# Designing a nanobody against phosphoribosyl-ATP pyrophosphatase

Target, phosphoribosyl-ATP pyrophosphatase: MELSNVLYEVSKVIEDRKVNPKEGSYTNYLFDKGIDKILKKVGEEATETVIASKNDDNKEVIYEMSDLMYHLSVLLSIKGLSWDDVFEELARRELKESNLKKFNTKGEI

Starting nanobody, numbered sequentially along the chain: DVQLQASGGGSVQAGGSLRLSCVASQNISIFSGMGWYRQVPGSQRERVALIAIGGIYYAGSVEGRFTISRDNAKNSIYLQMNNLKPEDSAVYYCRATLFRAYWGQGTQVTVSS

Modelled complex:
């Protein structure tokens, strides 16, 4: 499996759990709890990533960032979106940012 | 693989109505989202309407005028477009979301002033 496809493979499992629920599945637990729980987890994992970044242990940074990306994948699913939407937006910004690199401000979008 | 067939485009005078249809090759209940996007040449595709588990989204420019709906028995979604304006002219695309986005062929909508 190419590493560039990992988020899509994670998303495949998330989508599969919706049509093929599995007892004990954390993904199914998140869908059962609904969007507010998913949003809370995204906020928590983002905070844990910030905290881990102040540590000297890159394994903790990678662990917390991976948890964040998983929960973001669940959020995309419940919103009817995919990583395609995110990557297309980032690609759009990359072209624009290369033209505005000298003046990096909050309005550079 | 996922195949989507969009239809219902055409030409209409401003203030008129059109109904777009999109038929999926698979049971549409498997998709996390289905919806309509539109594109004017030279611009990015704009999300117009989307049905997802988390709710229904409409672009601000079409809210109150467009209505998205689904019919699971016909594996179809629809976009009812009322009070059409010249700025609604675009190619309209049906989209289904699973782990990636899947797109149908576009259908042209042209609104004359």
């Amino acid at each position: 499996m190419e590493l560039s496809n990992v988020l899509y493979e994670v998303s495949k499992v998330i989508e599969d759990r919706k049509v093929n629920p599995k007892e004990g599945s954390y993904t199914n637990y998140l869908f059962d709890k609904g969007i507010d729980k998913i949003l809370k987890k995204v906020g928590e994992e983002a905070t844990e990533t910030v905290i881990a970044s102040k540590n000297d242990d890159n394994k903790e940074v990678i662990y917390e960032m991976s948890d964040l990306m998983y929960h973001l994948s669940v959020l995309l699913s419940i919103k009817g979106l995919s990583w395609d939407d995110v990557f297309e937006e980032l690609a759009r910004r990359e072209l624009k940012e290369s033209n505005l690199k000298k003046f990096n401000t909050k309005g550079e979008i | 693989d996922v195949q989507l067939q969009a239809s219902g485009g055409g030409s209409v005078q401003a203030g008129g109505s059109l109904r777009l249809s999109c038929v999926a090759s698979q049971n549409i209940s498997i998709f996390s989202g289905m919806g309509w996007y539109r594109q004017v040449p030279g611009s990015q595709r704009e999300r117009v309407a989307l049905i997802a588990i988390g709710g229904i989204y409409y672009a601000g420019s079409v809210e109150g005028r467009f209505t998205i709906s689904r019919d699971n028995a016909k594996n179809s979604i629809y976009l009812q477009m009322n009070n059409l304006k010249p700025e609604d002219s675009a190619v309209y695309y049906c989209r289904a979301t699973l782990f990636r986005a899947y797109w149908g062929q576009g259908t042209q909508v042209t609104v004359s002033s």

All structures and binding outcomes here are computed predictions, not laboratory measurements.

## Design 1

Problem: The template, meaning the best binder so far, is initially the starting nanobody. Its CDR2 residue A52 rests against target K79. Is the A52V variant predicted to bind better?

Solution: No, it is predicted to be far worse, with no reliable binding pose. The space beside target K79 may be too tight for a branched side chain.

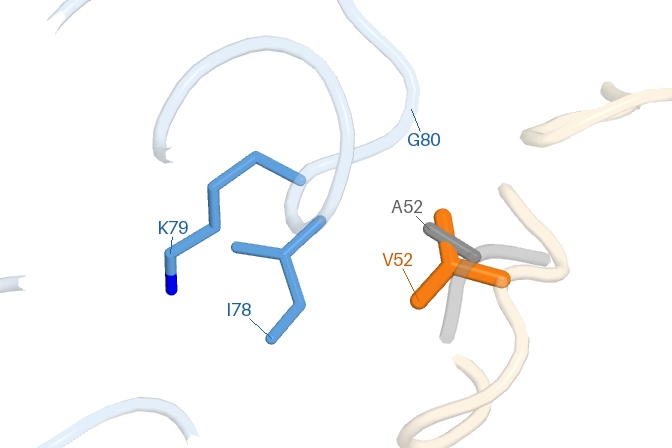
A52V near target I78, K79 and G80, with the old side chain gray, the new one orange and target residues blue. Only one of the repeated predictions is pictured each time, with dashes for its possible hydrogen bonds; the text counts only contacts that most of the models share.

## Design 2

Problem: Binder M34 in CDR1 has no steady contact. In CDR3, L98 touches target E15, F99 touches target S11 and K12, and A101's backbone hydrogen-bonds to target D84. If the template acquires M34L + L98P + F99Y + A101T, which way does binding move?

Solution: Downward, the prediction suggests, and the pose becomes uncertain. Proline could distort CDR3, but no substitution can be singled out.

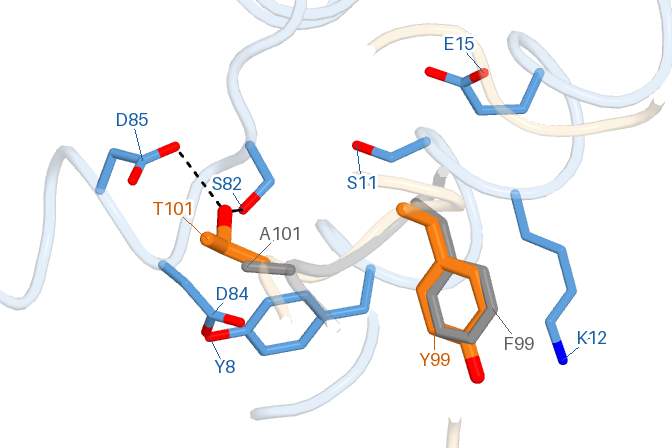
F99Y and A101T with target S11, K12, S82, D84 and D85.

## Design 3

Problem: In CDR1, binder S32 grazes target E15, K18, S77 and G80, while G33 grazes target G80. Binder L98 and A101 meet target E15 and D84, respectively. Does S32T + G33L + L98I + A101S improve affinity?

Solution: No, predicted affinity is much poorer, and no convincing complex forms. Replacing glycine with leucine might crowd the interface, though the other substitutions could contribute.

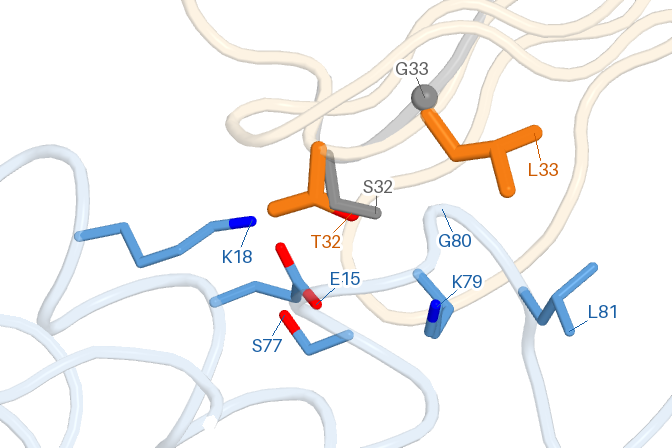
S32T and G33L laid onto the template's pose, near target E15, K18, S77 and G80.

## Design 4

Problem: Binder F99 lies against target S11 and K12. Imagine a version differing from the template only by F99Y. How does its affinity compare?

Solution: Predicted affinity is comparable. Y99 touches the same residues, so the ring probably does the work and the hydroxyl adds little. The template stays.

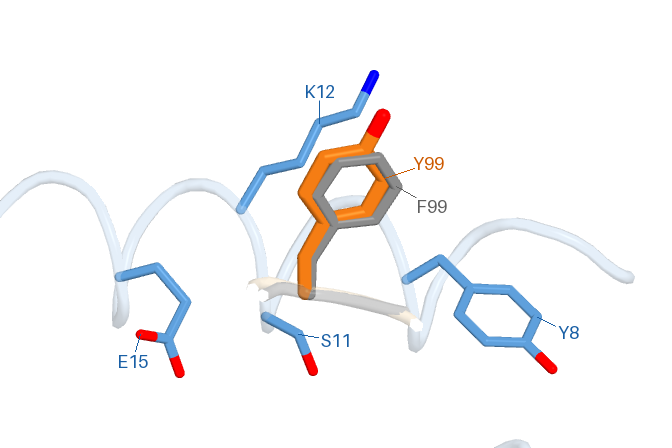
F99Y beside target Y8, S11, K12 and E15.

## Design 5

Problem: Binder A101 hydrogen-bonds to target D84 through its backbone. Is the A101T variant predicted to be the better binder?

Solution: No, it is predicted to be comparable and is not kept. T101's backbone bonds to target S82 and D84, and its side chain to target S82 and D85. Binder R95 also gains a hydrogen bond to the backbone of target G80. These bonds may merely replace ones made with water.

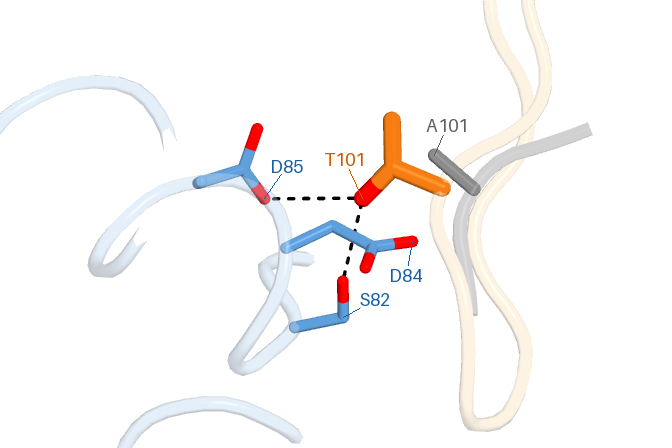
A101T beside target S82, D84 and D85.

## Design 6

Problem: Binder R100 in CDR3 leans on target Y8 and D84, forming a salt bridge with the latter. Where does R100Y send binding?

Solution: Sharply downward in the prediction, leaving no dependable pose. Tyrosine cannot supply the positive charge that probably anchors the loop to target D84.

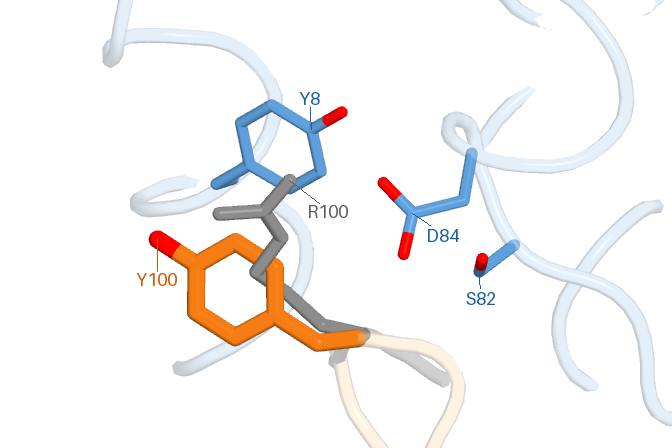
R100Y near target Y8, S82 and D84.

## Design 7

Problem: Binder A101 still offers its backbone to target D84. Does A101H give better affinity than the template has?

Solution: No, predicted affinity is about equal, so the template stays. H101 retains the backbone bond and also rests against target D84. The position apparently has room for a larger side chain without rewarding it.

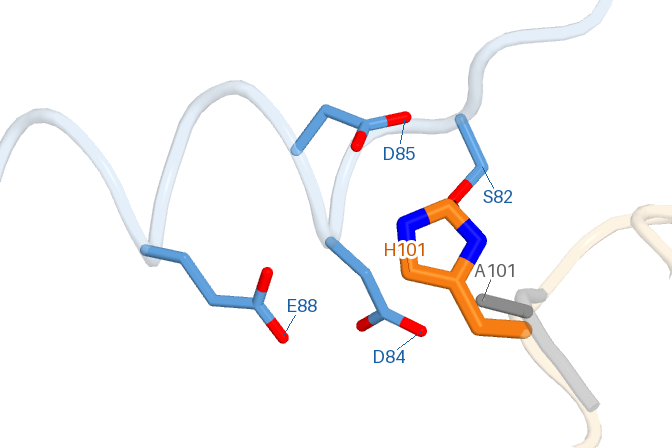
A101H with target S82, D84, D85 and E88.

## Design 8

Problem: Binder L98 sits against target E15. Suppose only L98Y separates a variant from the template. How do their affinities compare?

Solution: They are predicted to be roughly equal, and the substitution is set aside. Y98 still touches target E15, which gains a hydrogen bond from binder S32. A charged, probably exposed neighbor may offer little for a ring to bury.

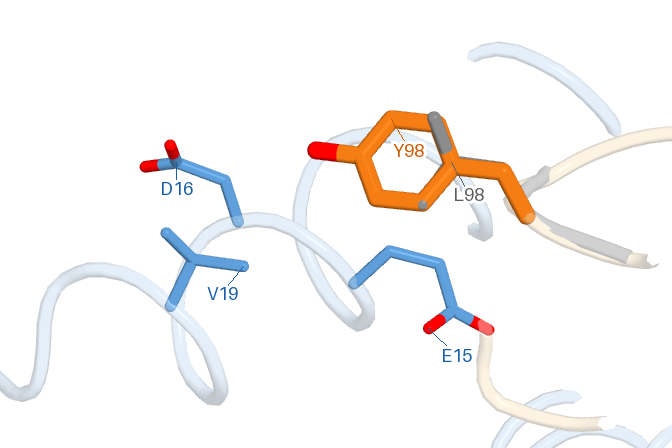
L98Y near target E15, D16 and V19.

## Design 9

Problem: Binder G54 in CDR2 makes a backbone-to-backbone hydrogen bond with target I78. Is the G54V variant predicted to bind better?

Solution: Yes, it is predicted to be better and becomes the template. V54 keeps that bond and nestles against target I35, I78 and K79. Binder I53 gains its own backbone bond to target I78. Valine likely covers a nonpolar patch, formed by the isoleucines and the lysine's hydrocarbon stem, that glycine leaves open.

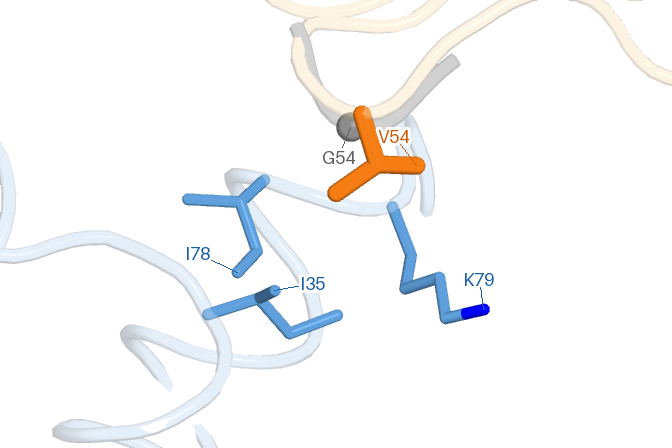
G54V against target I35, I78 and K79.

## Design 10

Problem: Binder F31 brushes target K18, and S32 lightly meets target E15, K18, S77 and G80. Binder A52 touches target K79, and A101 bonds to target D84. Which way does F31N + S32N + A52P + A101P move binding?

Solution: Steeply downward, by prediction, without a settled pose. Proline restricts the backbone and lacks the amide hydrogen that position 101 may donate. These are plausible causes, but neither proline is tested alone.

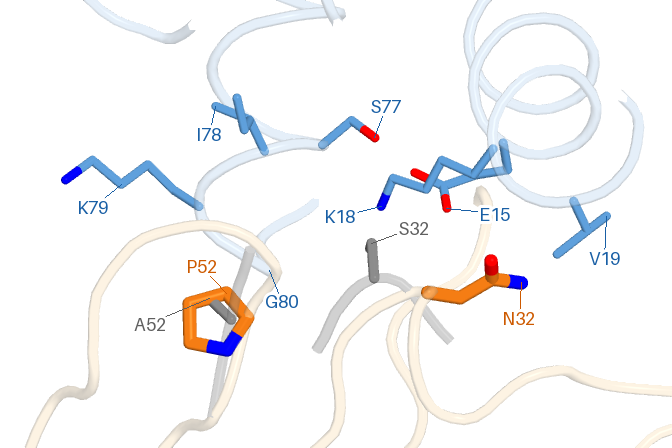
S32N and A52P near target E15, K18, I78, K79 and G80.

## Design 11

Problem: Binder L98 contacts target E15. Does L98D give better affinity than the V54 template has?

Solution: No, predicted affinity is about equal, and L98 stays. D98 still touches target E15 despite their like charges. Binder S32 gains a hydrogen bond to target E15 and contact with K18, F99 reaches target Y8, and L50 leaves target G80. Tolerance of both tyrosine and aspartate suggests that this side chain matters little.

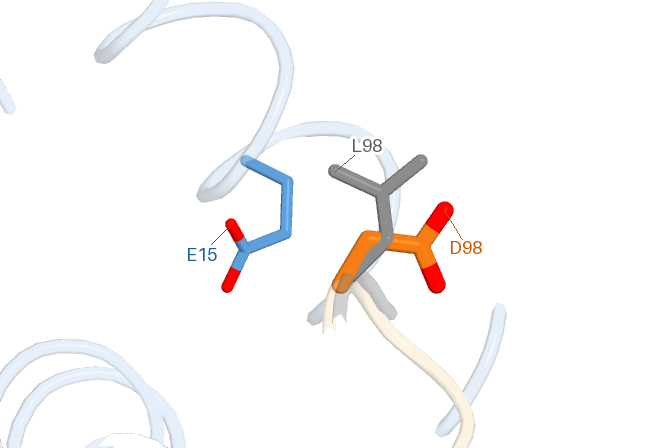
L98D beside target E15.

## Design 12

Problem: Binder F99 still rests on target S11 and K12. Imagine F99Y alone, now on the V54 template. How does affinity compare?

Solution: It is predicted to be roughly unchanged, so F99 stays. Y99 keeps the same partners, again suggesting that either ring serves.

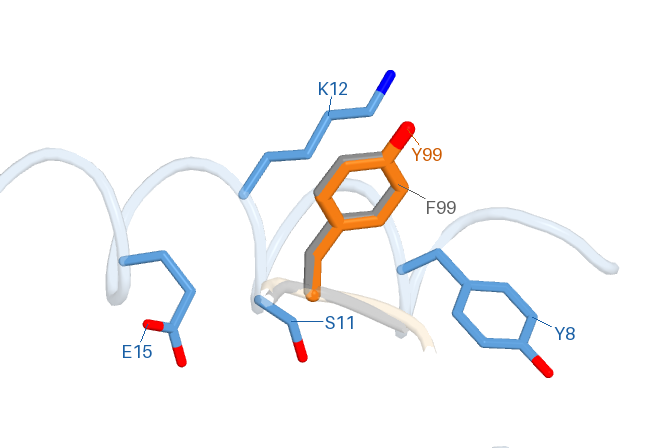
F99Y with target Y8, S11, K12 and E15.

## Design 13

Problem: Binder R100 touches target Y8 and pairs its charge with target D84. Is the R100F variant predicted to be the better binder?

Solution: No, it is predicted to be far worse, and its placement is unresolved. As with tyrosine, an uncharged ring seems unable to replace the salt bridge.

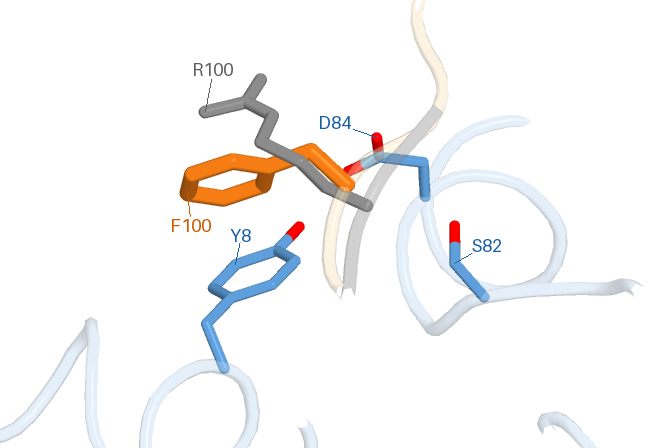
R100F near target Y8, S82 and D84.

## Design 14

Problem: Binder S32 and G33 skim the target around G80. Binder I53 touches target K18 and I78, with a backbone bond to I78, while F99 covers target S11 and K12. If the template acquires S32P + G33L + I53L + F99Y, where does binding go?

Solution: Far downward in the prediction, with no credible pose. F99Y is tolerated alone, so suspicion falls on the others. G33L also appears in design 3, which hints at limited room there without proving it.

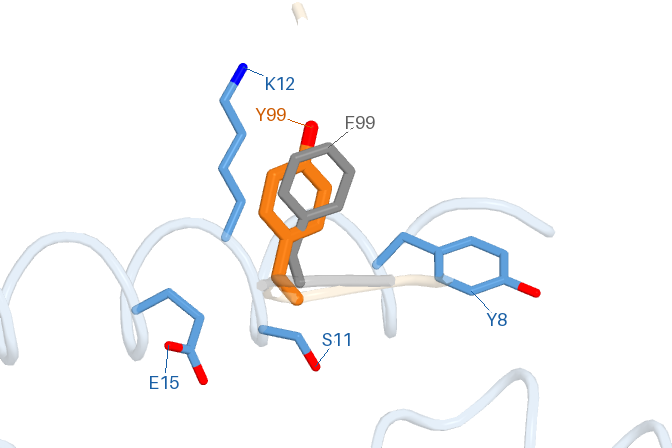
F99Y, one of this design's substitutions, near target Y8, S11, K12 and E15.

## Design 15

Problem: Binder S29 and F31 in CDR1 only brush target K18. In CDR3, R95 forms a salt bridge with target D85, and F99 meets target S11 and K12. Does S29D + F31Y + R95K + F99Y improve affinity?

Solution: No, predicted affinity is poorer. K95 keeps the salt bridge, while D29 reaches target V19, Y31 target K18, Y99 target Y8 and T97 target S82. Binder L50 and L98 lose contact with target G80 and E15, respectively. The contacts do not clearly explain the decline.

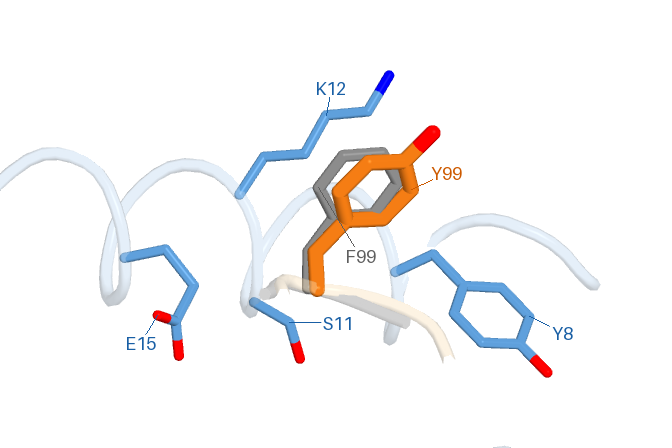
F99Y from this combination, beside target Y8, S11, K12 and E15.

## Design 16

Problem: Binder L50 in CDR2 lies against target G80. Picture the template with only L50I. How does affinity compare?

Solution: Predicted affinity is lower. I50 only skims target K79, G80 and L81. Branching nearer the backbone may fit poorly here. Lost contact alone is a weak explanation, since design 11 loses it without penalty.

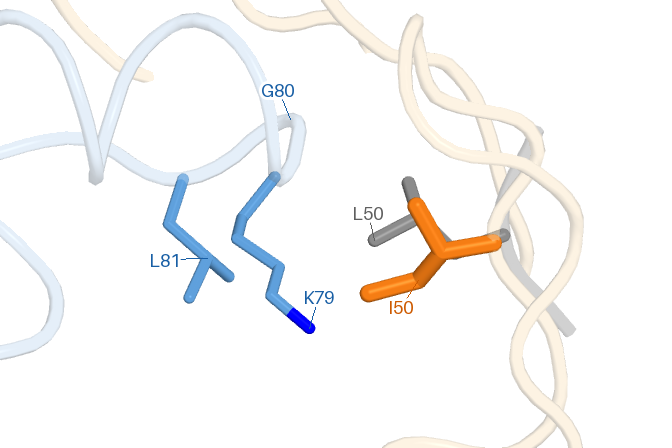
L50I near target K79, G80 and L81.

## Design 17

Problem: Binder I30 in CDR1 makes a backbone hydrogen bond to target K18, while Y57 in CDR2 has no steady partner. Binder L98 touches target E15, and A101 bonds to target D84. Is I30S + Y57N + L98D + A101T predicted to bind better?

Solution: Yes, it is predicted to be better, and all four substitutions join V54 in the template. S30 and N57 make no steady contact, and D98 only grazes target E15, L81 and S82. T101 bonds through its backbone to target S82 and D84 and through its side chain to target S82 and D85, also resting against D85.

Elsewhere, binder S32 bonds to target E15, T97 reaches target S82, F99 reaches target Y8, and L50 leaves target G80. The richer polar network may help, but L98D and A101T are each neutral alone in earlier designs, so credit belongs to the combination.

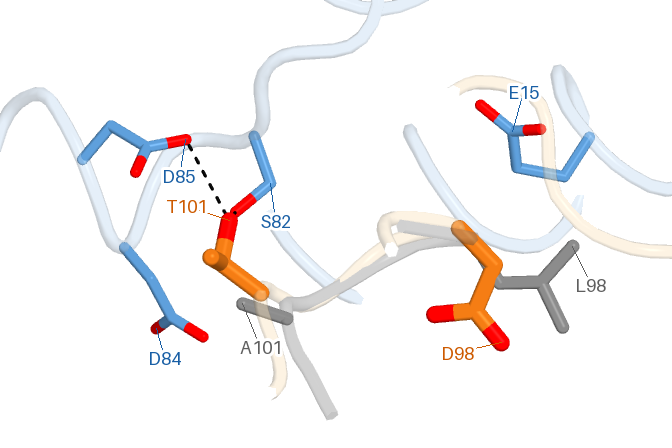
A101T and L98D with target E15, S82, D84 and D85.

## Design 18

Problem: Binder A52 touches target K79. In CDR3, T97 bonds to the backbone of target G80 and lies along G80, L81 and S82. Binder R100 meets target Y8 and D84, and T101 bonds to target S82, D84 and D85. Which way does A52V + T97N + R100T + T101V move binding?

Solution: Strongly downward, the prediction indicates, with no trustworthy pose. A52V is damaging alone, and removing R100's charge probably adds to the harm. The effects of T97N and T101V cannot be separated out.

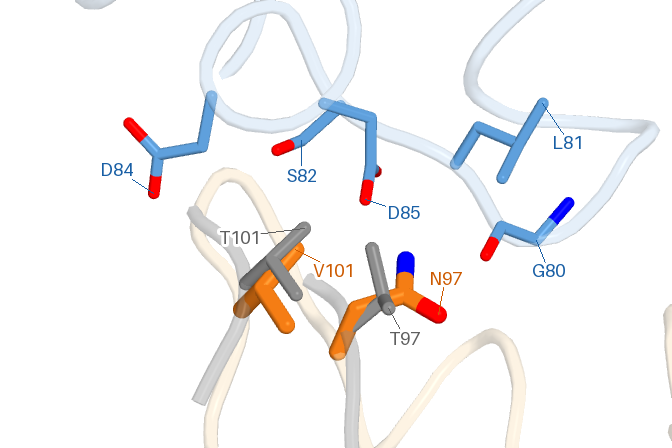
T101V and T97N near target G80, L81, S82, D84 and D85.

## Design 19

Problem: Binder S32 hydrogen-bonds to target E15, and V54 sits against target I35, I78 and K79. Binder R100 pairs with target D84, while T101 bonds to target S82, D84 and D85. Does S32W + V54I + R100N + T101L improve affinity?

Solution: No, predicted affinity is far poorer, and no clear binding mode emerges. Losing the salt bridge is a likely contributor, and tryptophan may crowd CDR1. Little can be concluded about V54I or T101L individually.

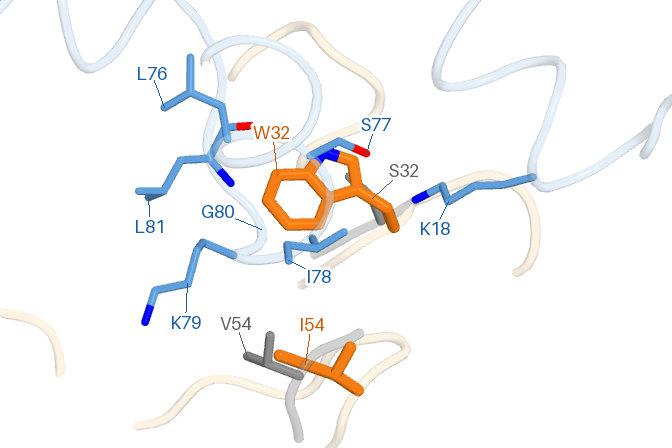
V54I and S32W laid onto the template's pose, near target K18, S77, I78, K79 and G80.

## The best design

Design 17 is best overall, carrying I30S + G54V + Y57N + L98D + A101T. It is predicted to bind far better than the starting nanobody, although its modelled interface is only moderately certain.

Final sequence: DVQLQASGGGSVQAGGSLRLSCVASQNISSFSGMGWYRQVPGSQRERVALIAIVGINYAGSVEGRFTISRDNAKNSIYLQMNNLKPEDSAVYYCRATDFRTYWGQGTQVTVSS

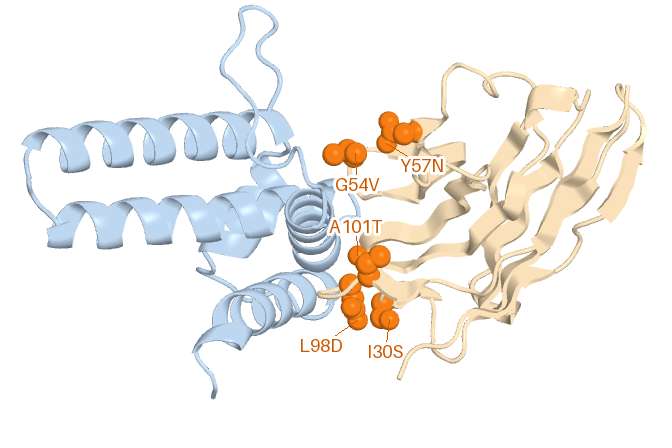
The final complex, with the target pale blue, the binder pale orange and side chains that differ from the start as orange spheres.

## What this target wants

The predictions favor nonpolar contact from CDR2. Binder V54 covers target I35, I78 and K79 and is the only substitution predicted to help alone. Beside it, I53 touches target K18 and I78, and both residues bond to the I78 backbone. Position 52 appears to need a small side chain such as alanine.

In CDR3, the predictions favor positive charges facing the target's acids: R100 at D84 and R95 at D85. Binder T97 supplies a small polar side chain at target G80, and position 99 accepts phenylalanine or tyrosine along the helix bearing target S11 and K12. Binder T101 suits target S82, D84 and D85, though it brings no predicted gain alone. Position 98 tolerates leucine, tyrosine or aspartate. Binder S32 at target E15 and framework Q44 at target R92 complete the interface.

The clearest things to avoid, according to the predictions, are replacing R100, A52V and L50I. Loop prolines and bulky residues at binder positions 32 and 33 also look risky, but that evidence comes only from combined substitutions.